# Reading a minibinder against RuvC, one swap at a time

The target is RuvC, a crossover junction endodeoxyribonuclease from Actinomycetota; enzymes of this family cut the four-way DNA junctions formed during recombination. The binder is a small protein of 63 residues. Structures and binding effects alike are computed here, not measured: they are likely, but unverified, predictions from a structural model.

Target sequence: MTRILGVDPGLTRCGVGVIDLGRSRKTTLVFVDVIQSPKTAELDARIGSIGDNLEKVIAKFKPDVIAIERVFSQQNLSSVMGTAQVAGVAIFLAHKYKIPMAMHTPTEVKAAVTGSGRAGKAQVGAMVAKLLGLDEVPKPADAADALAIAICQGYRGSNSSTSYTKAQQKWHSAVKSARGKSNR

Starting design: QPPLFDLDELPDDLEAFRRQWRAWREARAAATGEPIDPDEDDESARATWRAMRSGLRRRRAEQ

Computed backbone of the complex, before any changes:
């Protein structure tokens, strides 16, 4: 049994989803939430509140792995910056609690959940519900997105190297190089 | 912000869950002053409660 925390980082709305992955790739829902911070608050208060709530989720559910959606959008610079800031908080907490982490692109998440990297939100939500054995698509959409990230990690993290994307393979190679330097 | 969608703390009936759902969206509105998100309406609460109920049923079946 592997417990996975999926994080959909965002400064205003940060999706979190916790699932359990069993031996036969069977996924079960444990927890989902959308952590919110007001757009009118100061940045330090917003980041602090999100971090405190992420830490509470980690402490309560004790995930074996944290999966974070990688930022690739260039269409809204202020939104991208806030997303990256919250991703940084999640990365810091993974390190602080000694929990392995992985990052997945939106395309990788869509492909893992639906079989298509170009899937729409409705298709992703419907497949999340099917994979978790739910009668309905959970709302709001941020909740389904966070669960999709966790499911992506469950499928990719439980296979050998053949299920890794090229981006994940490049990341693994970079980690090996950094580790080699520290071992001189 | 109150814990929403914790299967261990899922209310026994839909009306109890709708109270939790309203508390959750009221906390957001109080913090921001923003209008109700279409994904936060009463129909979405019912759909989400049904999703959570079925998720709990599946988890119990896996034990």
């Amino acid at each position: 049994m592997t417990r996975i925390l999926g994080v959909d980082p965002g400064l205003t709305r940060c999706g979190v989803g916790v699932i359990d992955l069993g031996r036969s790739r069977k996924t079960t829902l444990v927890f989902v939430d959308v952590i919110q911070s007001p757009k009118t608050a100061e940045l330090d208060a917003r980041i602090g509140s999100i971090g405190d709530n992420l830490e509470k989720v980690i402490a309560k559910f004790k995930p074996d792995v944290i999966a974070i959606e990688r930022v690739f959008s260039q269409q809204n610079l202020s939104s991208v910056m806030g997303t990256a800031q919250v991703a940084g908080v999640a990365i810091f907490l993974a390190h602080k609690y000694k929990i392995p982490m992985a990052m997945h692109t939106p395309t990788e998440v869509k492909a893992a959940v639906t079989g298509s990297g170009r899937a729409g939100k409705a298709q992703v939500g419907a497949m999340v519900a099917k994979l978790l054995g739910l009668d309905e698509v959970p709302k709001p959409a941020d909740a389904a997105d966070a669960l999709a990230i966790a499911i992506c990690q469950g499928y990719r993290g439980s296979n050998s190297s053949t299920s890794y994307t090229k981006a994940q393979q490049k990341w693994h190679s970079a980690v090996k190089s950094a580790r080699g330097k520290s071992n001189r | 912000q109150p814990p929403l969608f914790d299967l261990d703390e899922l209310p026994d009936d839909l009306e109890a869950f709708r109270r939790q759902w309203r508390a959750w969206r009221e906390a957001r509105a109080a913090a921001t002053g923003e209008p109700i998100d279409p994904d936060e309406d009463d129909e979405s609460a019912r759909a989400t409660w049904r999703a959570m109920r079925s998720g709990l049923r599946r988890r119990r079946a896996e034990q």

## How the starting design sits

The binder has a short strand near its beginning, followed by two helices. The strand lies alongside a target strand, where the binder's Phe5 pairs backbone to backbone with the target's Val32 and also rests its ring on Val32 and Pro140. Next to it, binder residues Asp6 and Glu9 both form salt bridges with the target's Lys60, and Leu7 lies against Leu29.

The first helix places Trp21 against the target's Lys139 and Trp24 against Pro140. The second helix carries much of the rest. Thr48 hydrogen-bonds to the backbone of Lys139, Ala51 nestles among Leu134, Glu136 and Pro138, and Met52 touches Leu29. Farther along, Arg57 pairs with Asp135, and Arg58 reaches the backbone of Thr27.

Each design below makes one swap in the parent, meaning the best design so far. At the outset, the parent is the starting design.

## Methionine 52 to phenylalanine

This swap, in the second helix, is predicted to leave binding about level with the parent, which stays in place. Met52 touches the target's Leu29; Phe52 touches Leu29 and Val32. Binder residue Leu7 also gains a backbone pairing with Val30, and Trp24 a hydrogen bond to Asp33. An aromatic ring is plausible on this greasy patch, but the contacts don't explain why the additions bring no predicted gain.

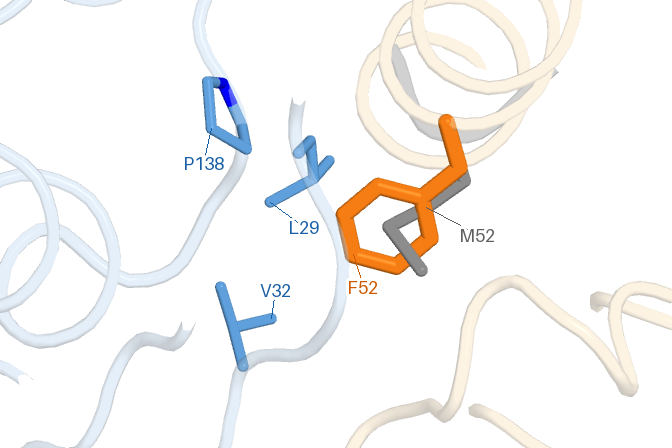
Methionine 52 to phenylalanine, with the old side chain in gray, the new one in orange and the target's Leu29, Val32 and Pro138 in blue. The close-ups each come from a single predicted structure, whose polar contacts are dashed; the description keeps to bonds found in a majority of the models.

## Threonine 48 to phenylalanine

With this swap, one helical turn before position 52, the design is expected to be a weaker binder, and the parent stays. Thr48 is small and polar, and its side chain hydrogen-bonds to the backbone of the target's Lys139. Phenylalanine cannot make that bond and is far bulkier, which probably explains the loss. The model does not settle on a reliable placement for this design, so there are no new contacts to read.

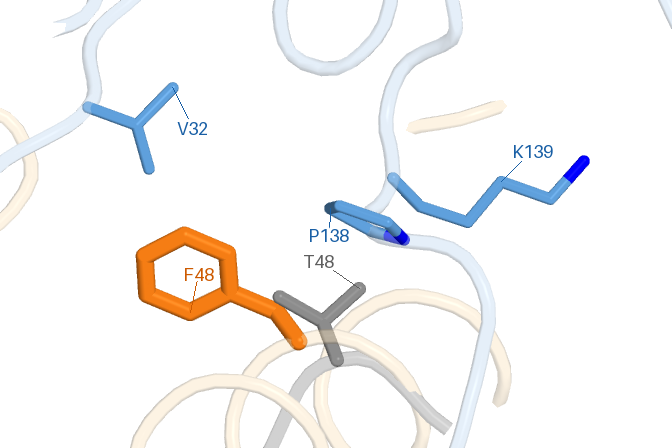
Threonine 48 to phenylalanine, near the target's Val32, Pro138 and Lys139.

## Methionine 52 to isoleucine

Predicted affinity is lower than the parent's, so the parent is kept. Where Met52 rests on the target's Leu29, Ile52 only grazes it. The binder's Phe5 also loses its backbone pairing with Val32, while Trp24 and Gln1 pick up contact with Gln36. Isoleucine is just as greasy but shorter, so reach may be what is missing.

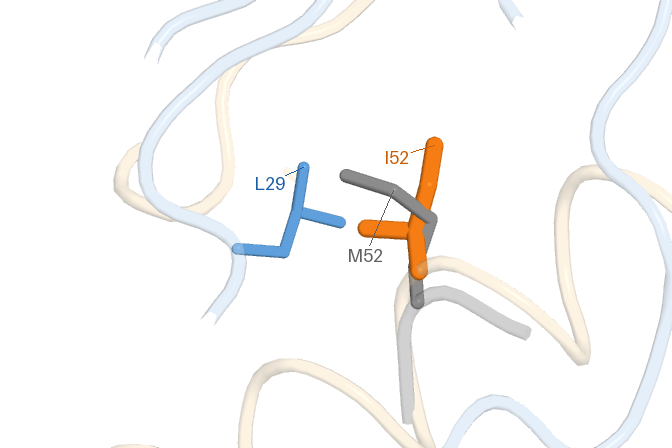
Methionine 52 to isoleucine, beside the target's Leu29.

## Arginine 58 to glutamine

This swap near the end of the second helix is predicted to diminish binding, and the parent remains. Arg58 hydrogen-bonds to the backbone of the target's Thr27 and lies on Thr28. Gln58 makes only faint contact with Thr28, Leu132 and Gly133, and the neighboring salt bridge from the binder's Glu62 to Lys26 disappears. Glutamine is polar too, but it is shorter and uncharged, so it may not reach as arginine does.

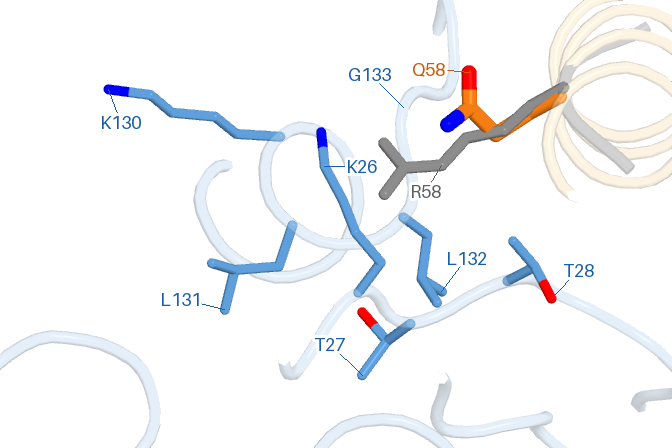
Arginine 58 to glutamine, with target residues including Thr27, Thr28 and Leu132.

## Threonine 32 to isoleucine

At the end of the first helix, this swap yields a design predicted to bind about as well as the parent, which is not replaced. Thr32 sits on the target's Pro38, whereas Ile32 sits on Gln36. Elsewhere, Leu7 gains a backbone pairing with Val30, and Asp39 gains a salt bridge with Lys139 and a hydrogen bond to the backbone of Ala141. One modest contact replaces another here, which may be why little changes; the extra contacts elsewhere bring no predicted advantage.

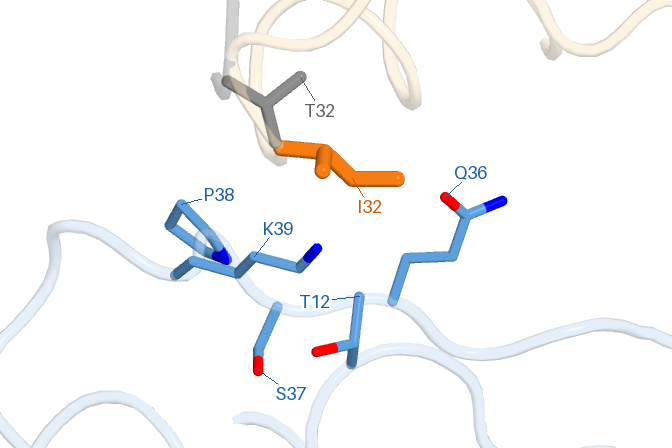
Threonine 32 to isoleucine, near the target's Gln36 and Pro38.

## Threonine 48 to tyrosine

Tyrosine brings a ring with a hydroxyl group to position 48, and the design is expected to be a weaker binder than the parent, which stays. The hydrogen bond to Lys139's backbone is gone. Tyr48 instead bonds to the backbone of the target's Val32 and lies against that residue. Meanwhile the binder's Phe5 loses both its backbone pairing and its packing with Val32, and Asp6 loses contact with Phe31. The bulky ring seems to win its new contacts at the strand's expense.

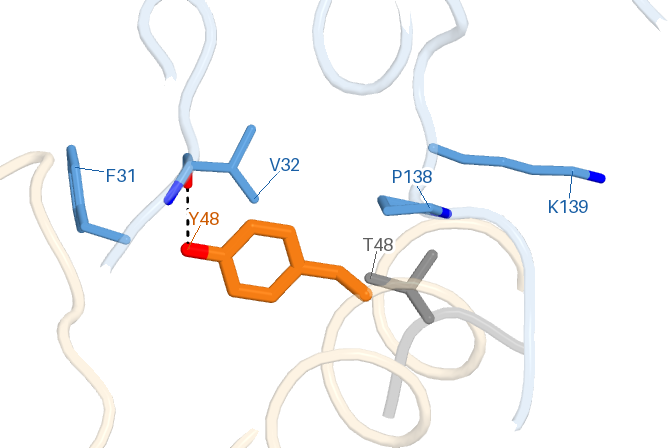
Threonine 48 to tyrosine, near the target's Val32, Pro138 and Lys139.

## Alanine 51 to threonine

This small swap in the second helix is predicted to weaken binding greatly, so the parent is unchanged. Ala51 fits against the target's Leu134, Glu136 and Pro138. Threonine is larger and adds a hydroxyl group, and there may be no room for it in such close quarters. The model gives no dependable placement for this design, so that reading rests on the parent's contacts alone.

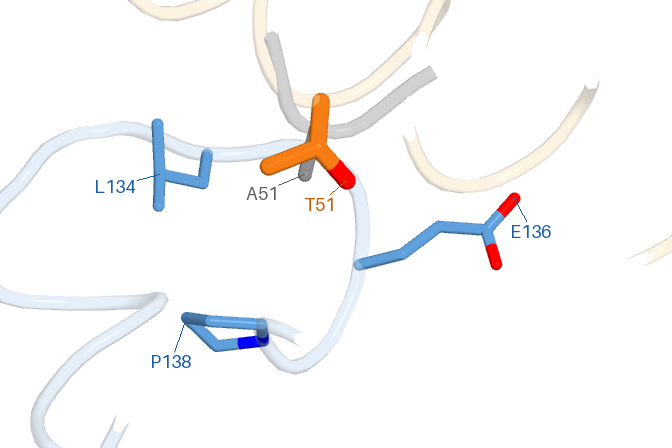
Alanine 51 to threonine, facing the target's Leu134, Glu136 and Pro138.

## Leucine 7 to asparagine

Just after the binder's strand, this swap lowers predicted affinity, and the parent holds its place. Leu7 covers the target's Leu29, a greasy partner. Asparagine is polar and poorly matched to that surface, a likely reason for the loss. Its own contacts can't be read, because the modelled placement is too uncertain.

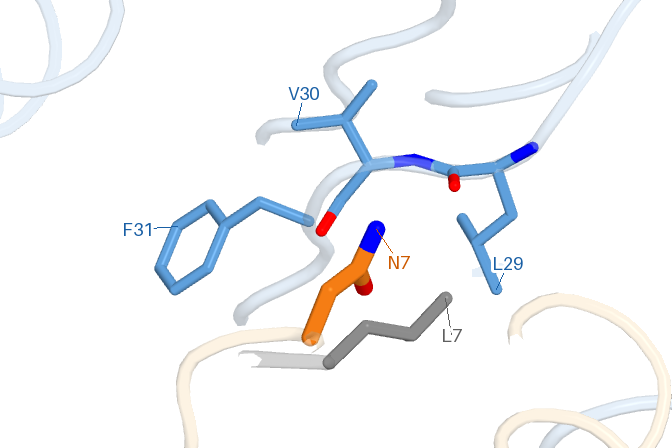
Leucine 7 to asparagine, laid onto the earlier design's pose, near the target's Leu29, Val30 and Phe31.

## Glutamate 9 to proline

The design carrying this swap is expected to be a much weaker binder, leaving the parent as it was. Glu9 forms a salt bridge with the target's Lys60. Proline has no charge to offer that lysine, which probably contributes to the large drop. No trustworthy pose emerges to show what replaces the bridge.

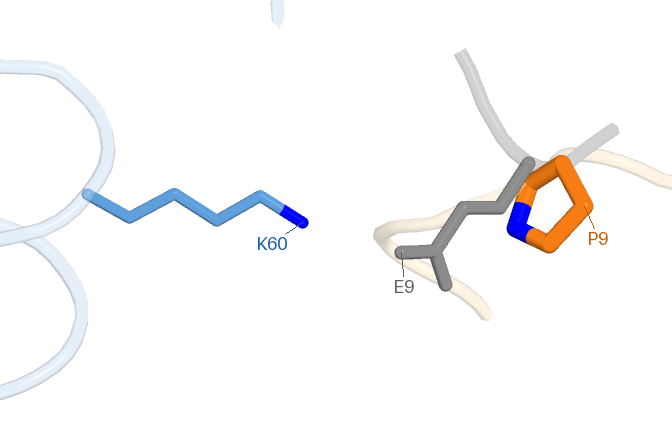
Glutamate 9 to proline, laid onto the earlier design's pose, beside the target's Lys60.

## Leucine 7 to valine

Here the design is predicted to bind more strongly than the parent, and it becomes the new parent. Leu7 rests on the target's Leu29; Val7 pairs backbone to backbone with Val30 and rests on Val30 as well. Binder residues Leu4, Asp6 and Trp24 also gain contacts, with Asp33, Phe61 and Val34 respectively. Valine stays greasy while being smaller, which may let this stretch sit better along the target strand.

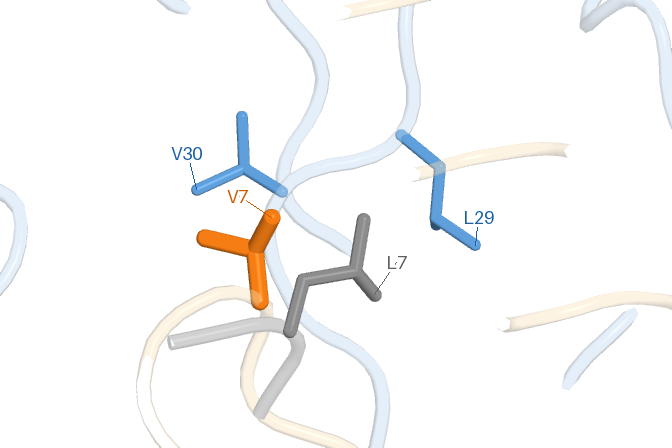
Leucine 7 to valine, beside the target's Leu29 and Val30.

## Threonine 48 to phenylalanine, again

The same swap as before, now made alongside Val7, is predicted to diminish binding severely, so the Val7 parent stays. Thr48 still hydrogen-bonds to Lys139's backbone in this parent, and phenylalanine still cannot. Once more the model offers no reliable view of the new side chain. Loss of that bond, added bulk, or both could be responsible.

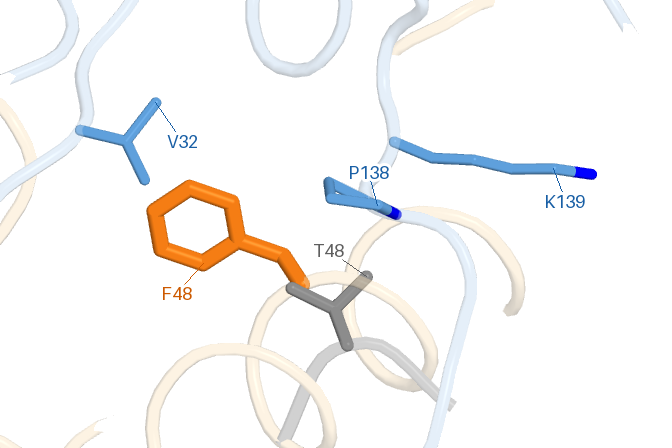
Threonine 48 to phenylalanine in the design with Val7, near the target's Val32, Pro138 and Lys139.

## Methionine 52 to phenylalanine, again

Tried alongside Val7, this swap is predicted to boost binding, and the design becomes the parent. Met52 touches the target's Leu29 and Val32 here; Phe52 keeps both and adds Pro138. The binder's Leu4 gains a backbone pairing with Val32 and contact with Pro140, and Asp8 gains a salt bridge with Lys60, though Phe5 and Asp6 each give up a contact. A broad aromatic ring plausibly covers this greasy patch better. Since the same swap is neutral beside Leu7, its benefit appears to depend on its surroundings.

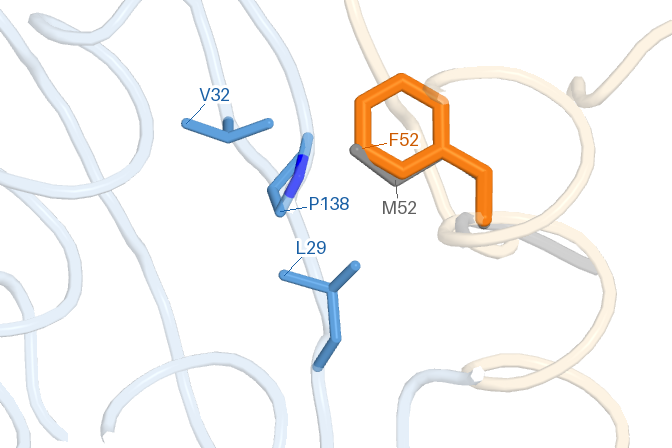
Methionine 52 to phenylalanine in the design with Val7, near the target's Leu29, Val32 and Pro138.

## Threonine 48 to phenylalanine, once more

With Val7 and Phe52 both present, the swap gives a design expected to bind far more weakly than the parent, which is retained. In this parent, Thr48 rests on the target's Pro138 as well as hydrogen-bonding to Lys139's backbone. As in the earlier attempts, phenylalanine yields no dependable pose. The size and polarity mismatch remains the simplest inference.

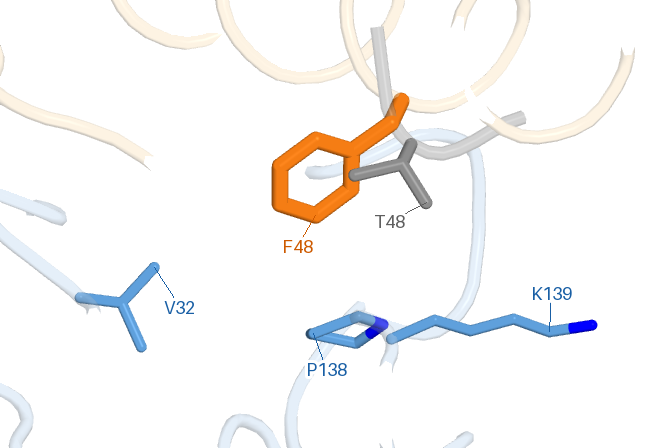
Threonine 48 to phenylalanine in the design with Val7 and Phe52, near the target's Val32, Pro138 and Lys139.

## Aspartate 6 to isoleucine

Predicted affinity falls sharply with this swap in the binder's strand, and the parent stays. Asp6 lies against the target's Phe31 and forms a salt bridge with Lys60. Isoleucine is greasy and uncharged, so it cannot answer the lysine, a probable cause of the loss. The resulting design has no clear modelled placement.

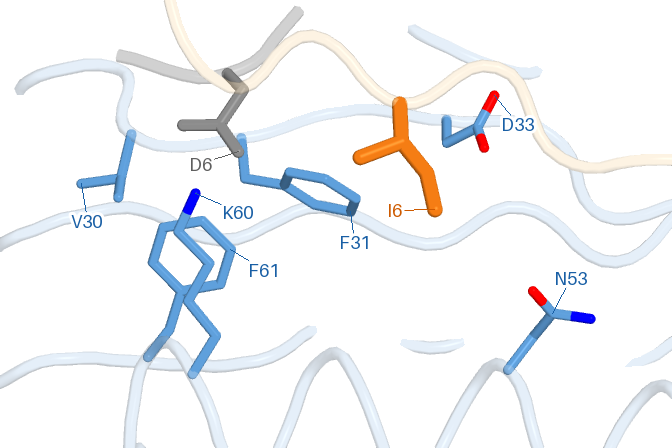
Aspartate 6 to isoleucine, laid onto the earlier design's pose, near target residues including Phe31 and Lys60.

## Arginine 58 to glycine

Glycine removes the side chain altogether, and the design is predicted to be a weaker binder than the parent, which is kept. Arg58 bonds to Thr27's backbone and lies on Leu132 and Gly133; Gly58 merely brushes Thr28. Binder residues Asp39 and Glu40 also lose their salt bridges, with Lys139 and Arg13. As with glutamine, the missing reach and charge of arginine offer a reasonable explanation.

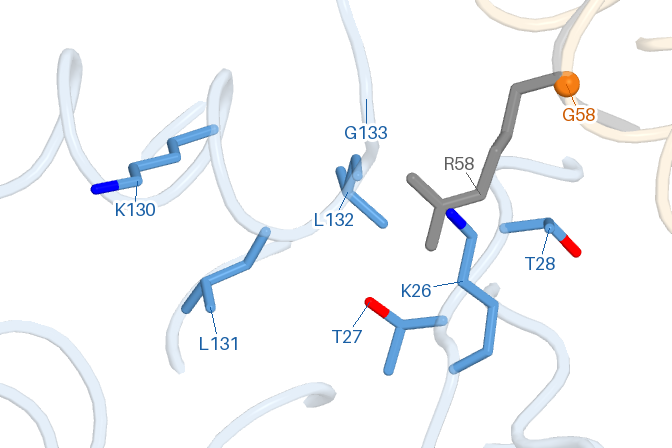
Arginine 58 to glycine, with target residues including Thr27, Thr28 and Leu132.

## Arginine 57 to lysine

This swap next door leaves predicted binding roughly unchanged, so the parent is not replaced. Arg57 forms a salt bridge with the target's Asp135, while Lys57 holds no steady contact. The salt bridges of Asp39 and Glu40 vanish here too, which suggests that their loss alone doesn't account for the weaker glycine 58 design. Lysine keeps the positive charge near Asp135, and that may be enough.

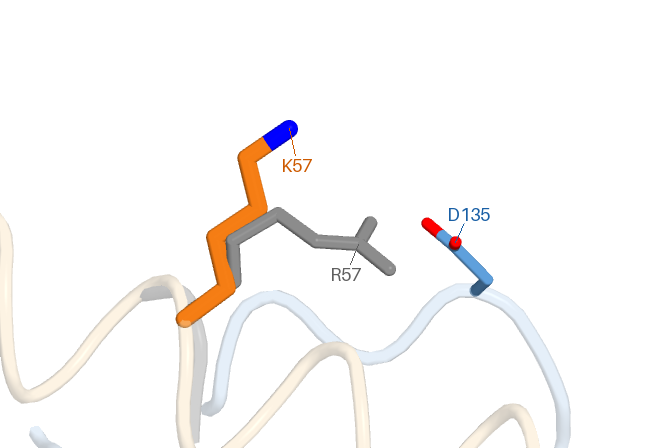
Arginine 57 to lysine, near the target's Asp135.

## Phenylalanine 5 to isoleucine

In the middle of the binder's strand, this swap is predicted to weaken binding greatly, and the parent stands. Phe5 covers the target's Leu29, Val30 and Phe31 while pairing with Val32 through its backbone. Ile5 keeps the pairing but loses the packing. Leu4 also loses its contacts with Val32 and Pro140, and Asp8 its bridge to Lys60. Isoleucine is greasy but smaller and lacks a ring, so it probably covers too little of the strand.

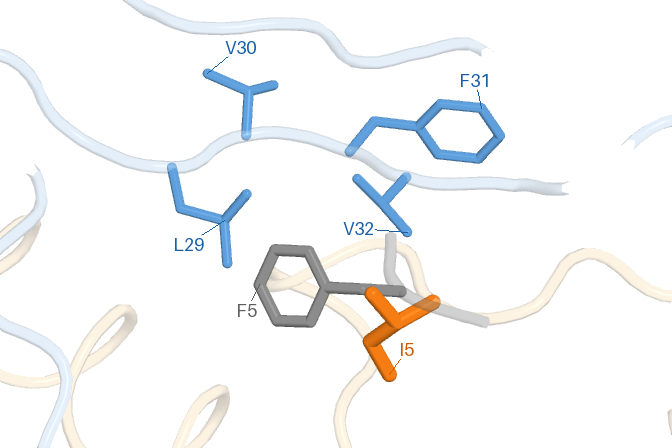
Phenylalanine 5 to isoleucine, along the target's Leu29, Val30, Phe31 and Val32.

## Tryptophan 21 to tyrosine

This swap in the first helix is expected to give a stronger binder than the parent, and the design becomes the parent. The local change is small: Trp21 grazes the target's Lys139, and Tyr21 grazes Lys139 and Pro140. Elsewhere, the binder's Glu34 trades its salt bridge with Lys39 for one with Arg13, Thr32 moves onto Arg13, and Asp39 lets go of Lys139. These contacts don't clearly explain the gain.

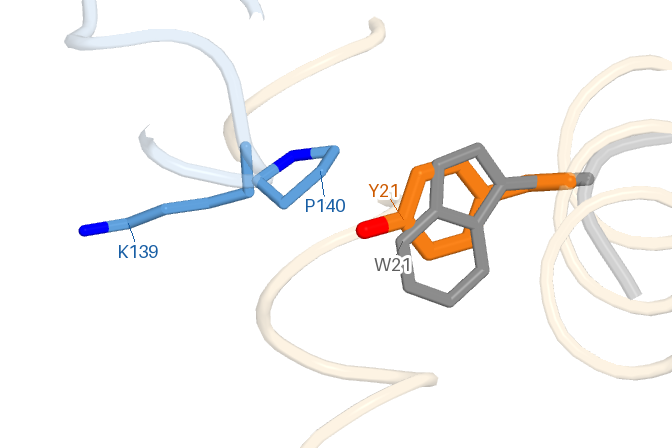
Tryptophan 21 to tyrosine, near the target's Lys139 and Pro140.

## The final design

The best design overall carries three swaps: leucine 7 to valine, methionine 52 to phenylalanine and tryptophan 21 to tyrosine. It is predicted to bind much more strongly than the starting design, and its modelled interface is confident.

Final design: QPPLFDVDELPDDLEAFRRQYRAWREARAAATGEPIDPDEDDESARATWRAFRSGLRRRRAEQ

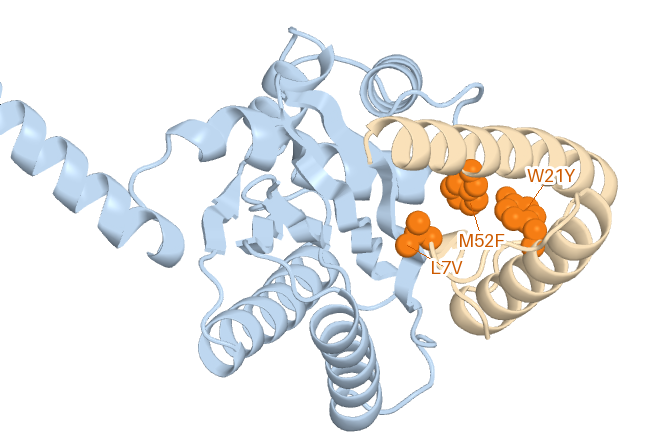
The whole final complex, with the target in pale blue, the binder in pale orange and the side chains that differ from the start as orange spheres.

## What this target wants from a binder

The predictions favor a binder strand that runs along the target's Leu29 to Asp33 and presents a greasy face. Position 5 favors phenylalanine: isoleucine keeps the backbone pairing and still does much worse. Position 7 favors a compact greasy residue, with valine ahead of leucine and polar asparagine behind both.

Beside the strand, the target's Lys60 calls for negative charge. Aspartate 6 and glutamate 9 both answer it, and the uncharged replacements tried there are predicted to be very costly.

On the second helix, small residues suit positions 48 and 51. Threonine 48 bonds to Lys139's backbone, and both aromatic replacements weaken predicted binding; alanine 51 does not tolerate even threonine. Position 52 is different: phenylalanine helps beside valine 7 but not beside leucine 7, and isoleucine falls short. Arginine is favored at position 58 over glutamine or glycine, while position 57 accepts lysine.

The first helix looks more forgiving where it was tested. Isoleucine 32 is about neutral, and tyrosine 21 is favored for reasons the contacts leave open.

The main things to avoid, then, are bulk at 48 and 51, lost charge opposite Lys60, and polar or undersized side chains against the greasy strand. A longer list of contacts is a weak guide by itself, since several designs gain contacts without any predicted improvement.